Student: Which surface of the target does this antibody Fv cover?

Tutor: It lies across several strands and the neighbouring helices and loops of the ribonuclease P protein component from Candidatus Bipolaricaulota, where hydrophobic and charged side chains mix. All the complexes are computer models, and the binding outcomes are predicted from them, not measured.

Student: Here is the target: MMNMSPTLGRDHRLRRRRDIAPVFQRGQRLEAPLFSFRILRKEEPTPRLLVVAGRRLGGAVTRNRVKRAVREGFRLHKEAFAYLDTVVIPRKEATRLRPGDLSERLVEEFREVSDGQRNPPHERGLPTEEG

And the starting antibody: VH: EVQLVQSGAEVKKPGESLKISCKGSGYDVTKRFLGWVRQMPGKGLEWMGDIYLKNSFIYYSEKFKVQVTISADKSISTAYLQWSSLKASDTAMYYCARKSNNAGSGFDYWGQGTLVTVSS VL: DIVMTQTPLSLSVTPGQPASISCRSSQSVELEYGFKYLHWYLQKPGQSPQLLIYEGSNRYEGVPDRFSGSGSGTDFTLKISRVEAEDVGVYYCMQAFDSEKTFGQGTKVEIK

Predicted starting complex, target first:
Amino acid sequence: MMNMSPTLGRDHRLRRRRDIAPVFQRGQRLEAPLFSFRILRKEEPTPRLLVVAGRRLGGAVTRNRVKRAVREGFRLHKEAFAYLDTVVIPRKEATRLRPGDLSERLVEEFREVSDGQRNPPHERGLPTEEG
Amino acid sequence: EVQLVQSGAEVKKPGESLKISCKGSGYDVTKRFLGWVRQMPGKGLEWMGDIYLKNSFIYYSEKFKVQVTISADKSISTAYLQWSSLKASDTAMYYCARKSNNAGSGFDYWGQGTLVTVSS
Amino acid sequence: DIVMTQTPLSLSVTPGQPASISCRSSQSVELEYGFKYLHWYLQKPGQSPQLLIYEGSNRYEGVPDRFSGSGSGTDFTLKISRVEAEDVGVYYCMQAFDSEKTFGQGTKVEIK
């Protein structure tokens, strides 16, 4: 039985500039009600996350509350983010949800807008545009 | 191909109600925001609000949130802009526009516009 | 609300010459890692608006390379390296940093 860790370890964080920059440069942009996403497909199944919680969200307490809720949703549902490097950009309206609701909404919105990007492609390629 | 087709021009009197529409095609309309933008005669563009058609989540402009109702019928890929009581100052061109996933939330496709004329 | 101020409001340009339009916001529309919530649109006479530049400097699909966007924070610029007859119209900047989106007043570009 797989035991899910509640802690988001180093292996699941986008930290280095060399790893973050390609996601912004070549990653697919996805827009959802409470979140904006940037995703980059990769060969490795282990998902990595960066949360960009700028000052438009409010003070440090609010920003940290939102970051924690996003990381919690990601941690509990890592399979939804498999084979991706993901940048999550919460909108100001996300600050109005309680942390548990925010975590659930993150995963719901991500699954909805990322459909077709979670599965491994036949080859590593550029982001796809709907039209 | 992506298209946004708006309902036809309207000539109304003050106090009348009105509902105009924007139908999207050529993409999954339920997975995109659709915005409404007003342009008064000879004036610039004003954002009125956005709707996410799948669940009818709405962002309203503070200026317009008490003046209009934004809604959608996702089963027919259509968004609506509605007034309960028109004023002469509502005379304008109204555009719907799709928010892009590929252009950082910019409006990448626009409808042809609906001219609304309100006069006695 | 974030107020967007465009200058000039009107510009008359000799064909083949450059044009430059400034857009200033009342507060920063830039987020960490260089996210710029600033877009440029062109509305040609009698037409719906069309997207030119998104996120400050990215040309939208099909936009000629004579159009370029630059800037950061509160100050953004749209440049047309050589103005052509089809570039006539009104140019708008728009911020999408807040939930309240706002356009600049518009800059009318004409050929003299």

I use HC and LC for its heavy and light chains, each numbered sequentially; residues without a chain label are the target's. HC R32, in CDR-H1, has no steady target contact. Does the HC R32H variant hold on more tightly?

Tutor: Seemingly not; its predicted grip loosens sharply. The model finds no reliable placement for the antibody. Arginine may support the loop or supply useful charge, but the starting contacts don't explain the loss.

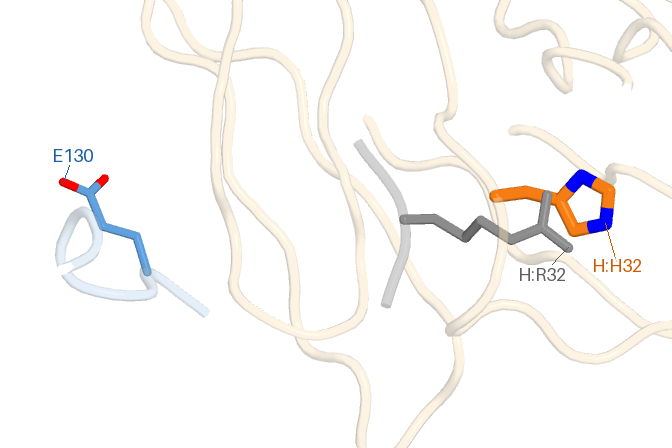
HC R32H near target E130, with the old side chain gray, the new one orange and the target's residues blue. Each close-up shows one of several predicted models, with close polar atoms joined by dashes; the description keeps to bonds found in a majority of the models.

Student: HC N101, in CDR-H3, rests against L30 and hydrogen-bonds to the backbone of E31. Gain, loss or no change from HC N101K?

Tutor: A large predicted loss, with no trustworthy binding orientation. Lysine is probably too long to reproduce the short amide's backbone bond.

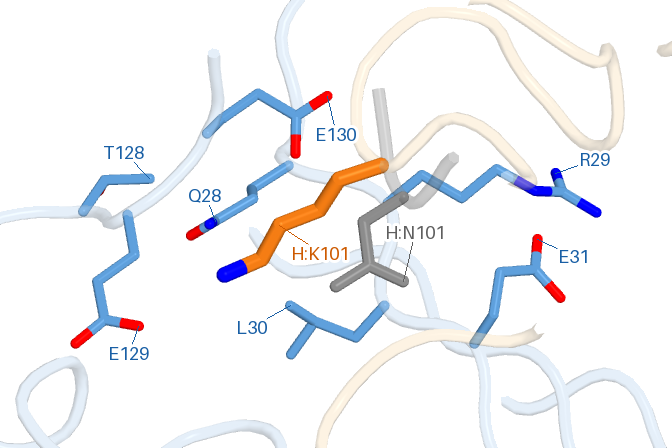
HC N101K with target residues including R29, L30 and E31.

Student: LC E55, in CDR-L2, forms salt bridges with R29 and R38. Is LC E55N favourable or unfavourable for binding?

Tutor: Strongly unfavourable in the prediction, and the complex becomes uncertain. Asparagine is shorter and neutral, so it presumably leaves both arginines without their countercharge.

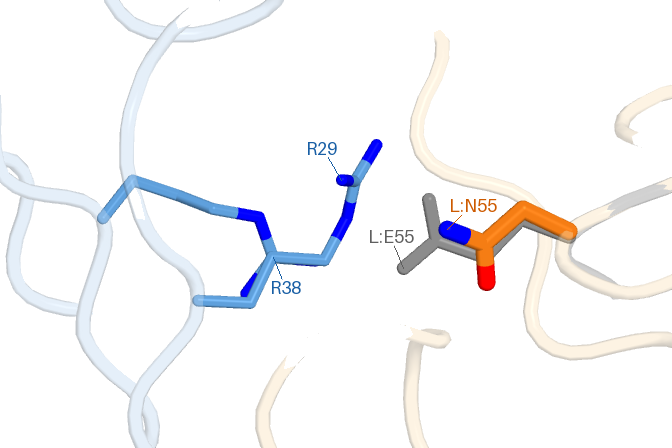
LC E55N laid onto the earlier design's pose, with target R29 and R38.

Student: HC G104, in CDR-H3, only grazes R29 and E31. Does HC G104F tighten the hold?

Tutor: Apparently not; the modelled hold weakens. The ring meets R29, E31 and S36, and HC K99 and HC S105 gain polar contacts with E31. However, HC N101 loses L30 and its E31 backbone bond, and LC F35 loses I89. The bulk seems to displace better contacts than it adds.

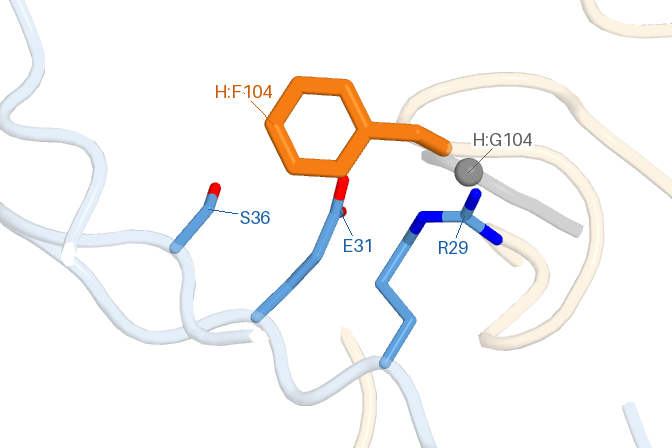
HC G104F with target R29, E31 and S36.

Student: Back to HC N101, with its L30 contact and E31 backbone bond. Gain, loss or no change from HC N101V?

Tutor: A large computed loss. No dependable pose emerges. Valine is compact, but its side chain cannot hydrogen-bond, suggesting that this position needs polarity as well as fit.

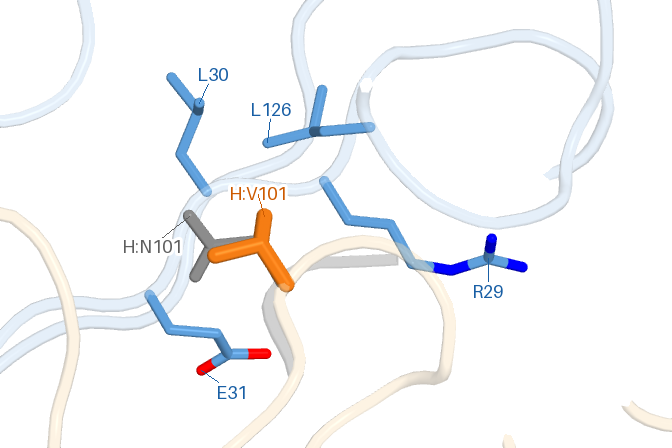
HC N101V with target R29, L30, E31 and L126.

Student: HC Y52, in CDR-H2, lies against P33 and E112 and hydrogen-bonds to the latter. State whether HC Y52F is favourable or unfavourable.

Tutor: Favourable, by prediction, so it replaces the start as the working design. The ring keeps P33 and gives up E112. Perhaps the hydroxyl's bond does not repay the cost of taking polar groups out of water.

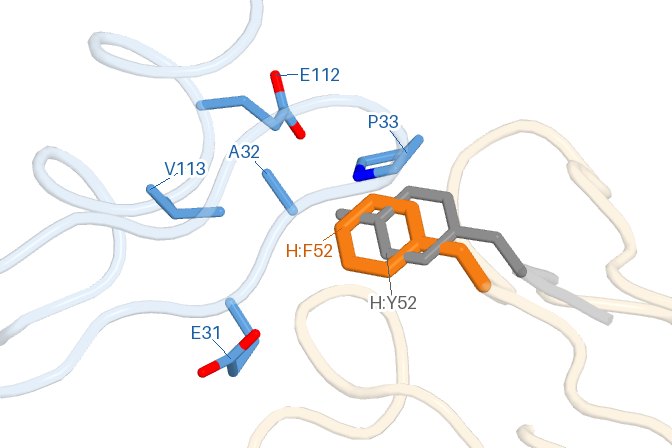
HC Y52F with target residues including P33, E112 and V113.

Student: HC N55, in the same loop, just brushes P33. Does the HC N55S variant hold on more tightly?

Tutor: Seemingly yes, in the model, and the replacement joins the working design. Serine touches P33 just as lightly, so the contacts don't account for the gain.

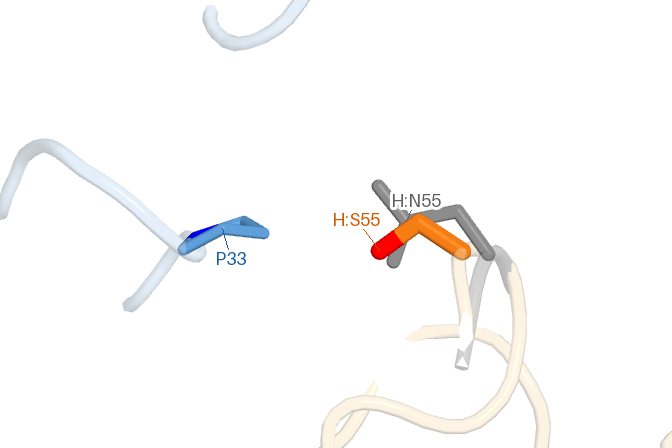
HC N55S with target P33.

Student: LC A96, in CDR-L3, makes no lasting target contact. Gain, loss or no change from LC A96S?

Tutor: Essentially no predicted change, so alanine stays. Serine also finds no steady partner. Elsewhere, HC K31 loses its salt bridge with D115, hinting that this pair contributes little.

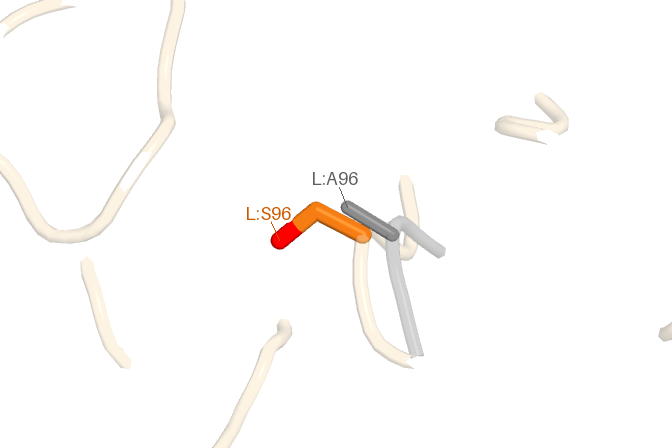
LC A96S, with no target residue close enough to draw.

Student: HC D28, in CDR-H1, also lacks a steady partner. Is HC D28N favourable or unfavourable?

Tutor: Neither; it looks neutral in the prediction and is not kept. Asparagine settles against E129, but that contact apparently adds little.

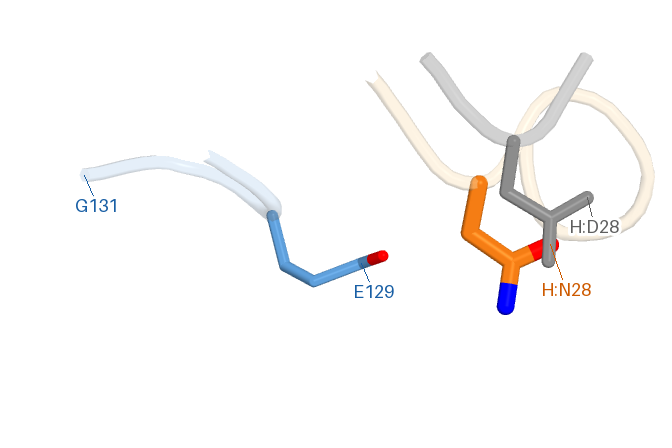
HC D28N with target E129 and G131.

Student: HC G104 still skims R29 and E31. Does the HC G104H design grip more tightly?

Tutor: Seemingly not; its computed grip is far looser than the working design's. Histidine leans on R29, HC S105 gains a bond to E31, and HC Y59 gains packing with P33 but loses its E93 bond. HC N101 again loses both L30 and its E31 bond, so both rings tried here probably crowd the loop out of position.

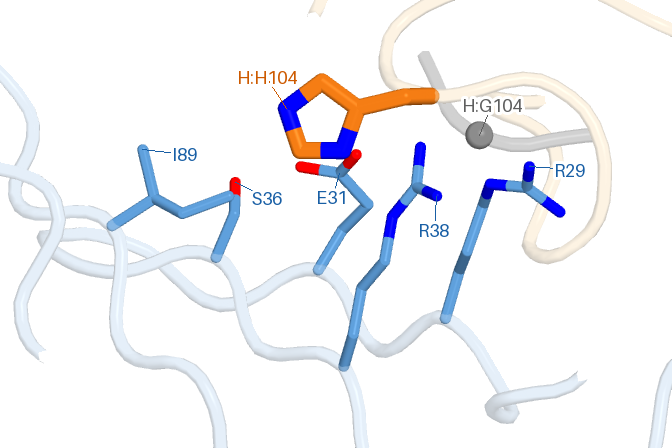
HC G104H with target residues including R29, E31 and S36.

Student: HC K54, in CDR-H2, sits against E112 and forms a salt bridge with it. Gain, loss or no change from HC K54Y?

Tutor: No appreciable change is predicted, and lysine stays. Tyrosine still touches E112 without the charge pair, which suggests that this salt bridge is dispensable.

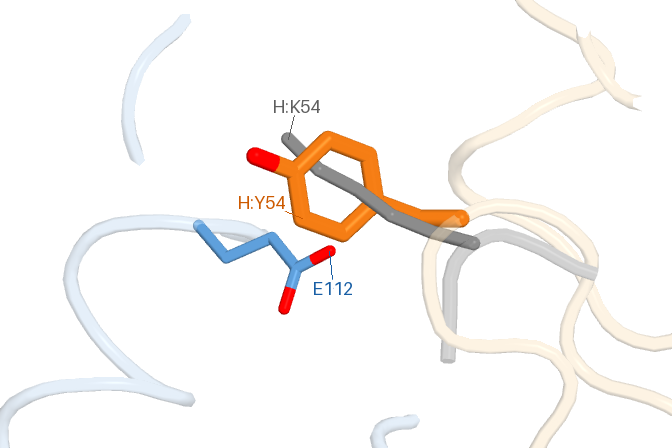
HC K54Y with target E112.

Student: LC Y33, in CDR-L1, nestles among I20, F24, L50 and V52. State whether LC Y33V is favourable or unfavourable.

Tutor: Very unfavourable, as modelled. Valine retains F24 and V52 but loses I20 and L50, while HC Y59 gains packing with P33. Although hydrophobic, valine is probably too short to span this patch.

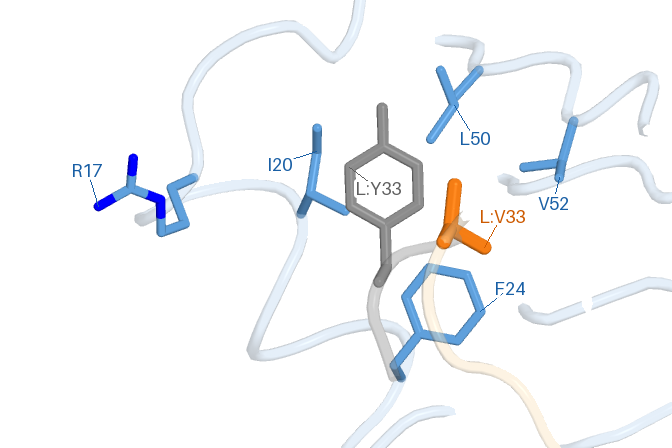
LC Y33V with target R17, I20, F24, L50 and V52.

Student: HC F33, in CDR-H1, covers E31, A32 and P33. Does HC F33I give a firmer hold?

Tutor: Apparently not; the predicted hold is much weaker. Isoleucine keeps only A32, the antibody shifts, and HC Y59 loses contact with R91. A flat ring seems to seat this stretch of the target in a way the branched side chain cannot.

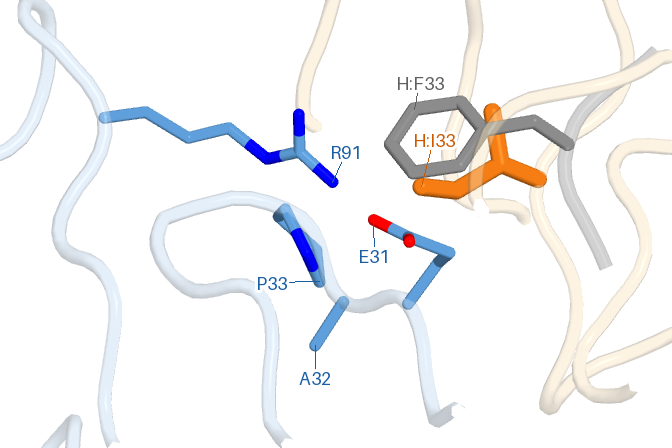
HC F33I with target E31, A32, P33 and R91.

Student: HC K99, in CDR-H3, sits close to R91, another positive residue. Gain, loss or no change from HC K99G?

Tutor: A predicted gain, carried into the working design. Glycine makes no steady target contact, so the benefit likely comes from relieving charge repulsion.

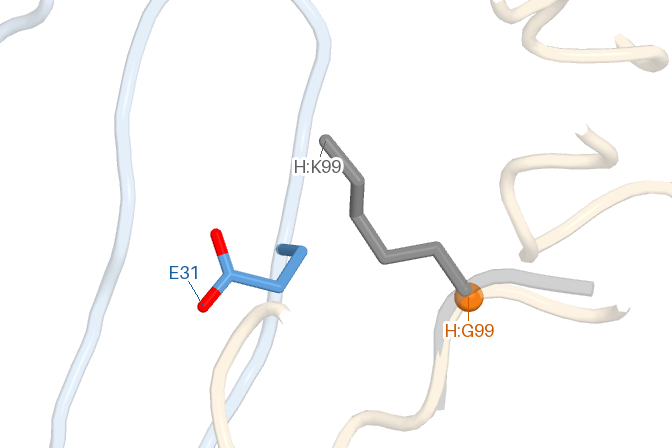
HC K99G with target E31.

Student: In this background, LC A96 still has no steady contact. Is LC A96S favourable or unfavourable here?

Tutor: Neither; it again computes as neutral and is left out. Serine still does not engage the target, so either small side chain seems acceptable.

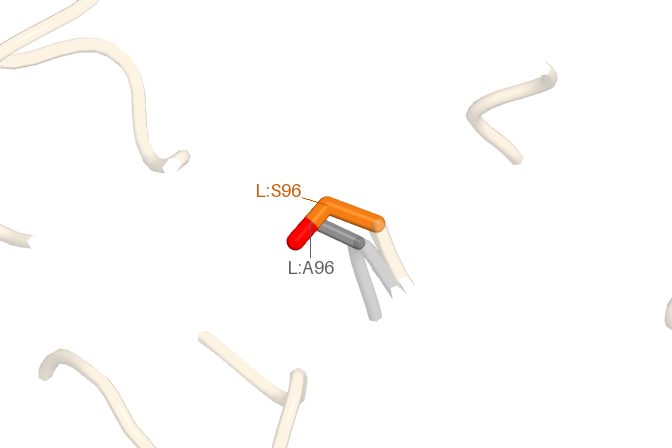
LC A96S, with no target residue near enough to show.

Student: LC F97, in CDR-L3, lies against R56 and hydrogen-bonds to it through its own backbone. Does the LC F97Y variant hold on more tightly?

Tutor: Seemingly not; its expected grip stays similar, and phenylalanine remains. Both R56 contacts persist, and the HC S105 backbone gains a bond to E31. The ring and backbone common to both residues probably do the work.

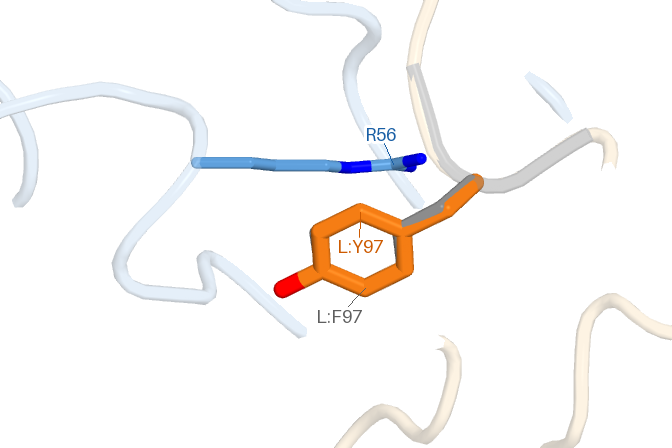
LC F97Y with target R56.

Student: LC F35, in CDR-L1, contacts F24, R38 and I89. Gain, loss or no change from LC F35Y?

Tutor: No real change in the prediction, so it is not adopted. Tyrosine keeps F24 and R38 and hydrogen-bonds to the backbones of F24 and Q25, but loses I89. The trade may simply balance out.

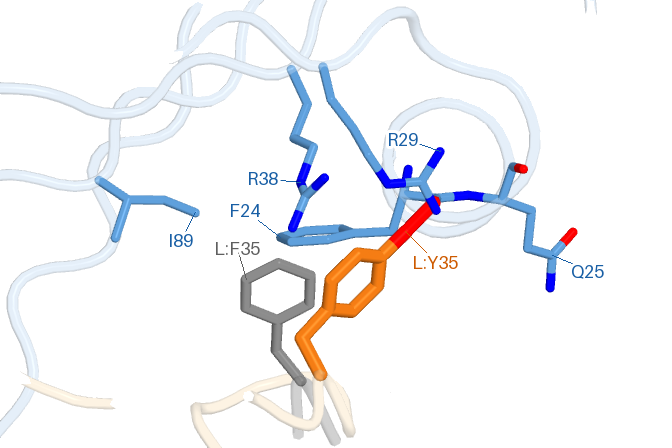
LC F35Y with target F24, Q25, R29, R38 and I89.

Student: Which design ranks highest overall?

Tutor: The one carrying HC Y52F, HC N55S and HC K99G. Its predicted binding is far better than the start's, and its interface is modelled with confidence.

Its sequence is: VH: EVQLVQSGAEVKKPGESLKISCKGSGYDVTKRFLGWVRQMPGKGLEWMGDIFLKSSFIYYSEKFKVQVTISADKSISTAYLQWSSLKASDTAMYYCARGSNNAGSGFDYWGQGTLVTVSS VL: DIVMTQTPLSLSVTPGQPASISCRSSQSVELEYGFKYLHWYLQKPGQSPQLLIYEGSNRYEGVPDRFSGSGSGTDFTLKISRVEAEDVGVYYCMQAFDSEKTFGQGTKVEIK

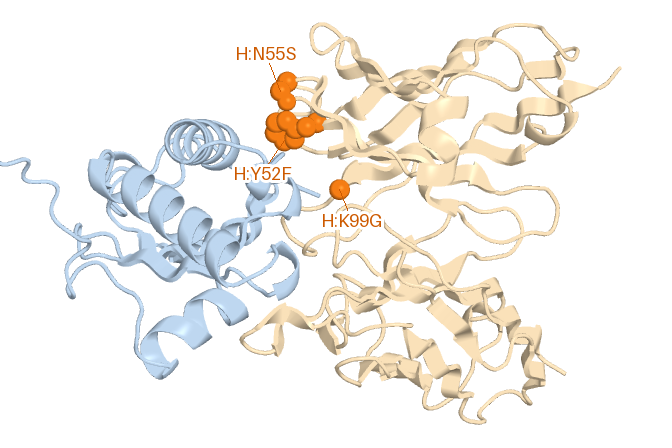
The whole final complex, with the target pale blue, the binder pale orange and the side chains that differ from the start as orange spheres.

Student: So what does this target want from a binder?

Tutor: The predictions favour aromatic rings on two patches: LC Y33 and LC F35 around F24, and HC F33, HC F52 and HC F57 around P33. Swapping the ring at LC Y33 or HC F33 for a smaller branched side chain is costly. Either phenylalanine or tyrosine serves at LC 35, and at LC 97 against R56, whereas HC 52 prefers phenylalanine.

They also favour an acid at LC 55 facing R29 and R38, and asparagine at HC 101 for the E31 backbone, with glycine at HC 104 apparently leaving it room. Serine is preferred to asparagine at HC 55, and arginine to histidine at HC 32, where it pairs with E129 in the final model. HC Y59 and LC S99 hydrogen-bond to E93, though, like HC F57, they are untested by replacement.

The things to avoid, on these predictions, are a positive charge at HC 99 near R91 and bulk at HC 104, where extra contacts seem to come at the expense of those made by HC N101.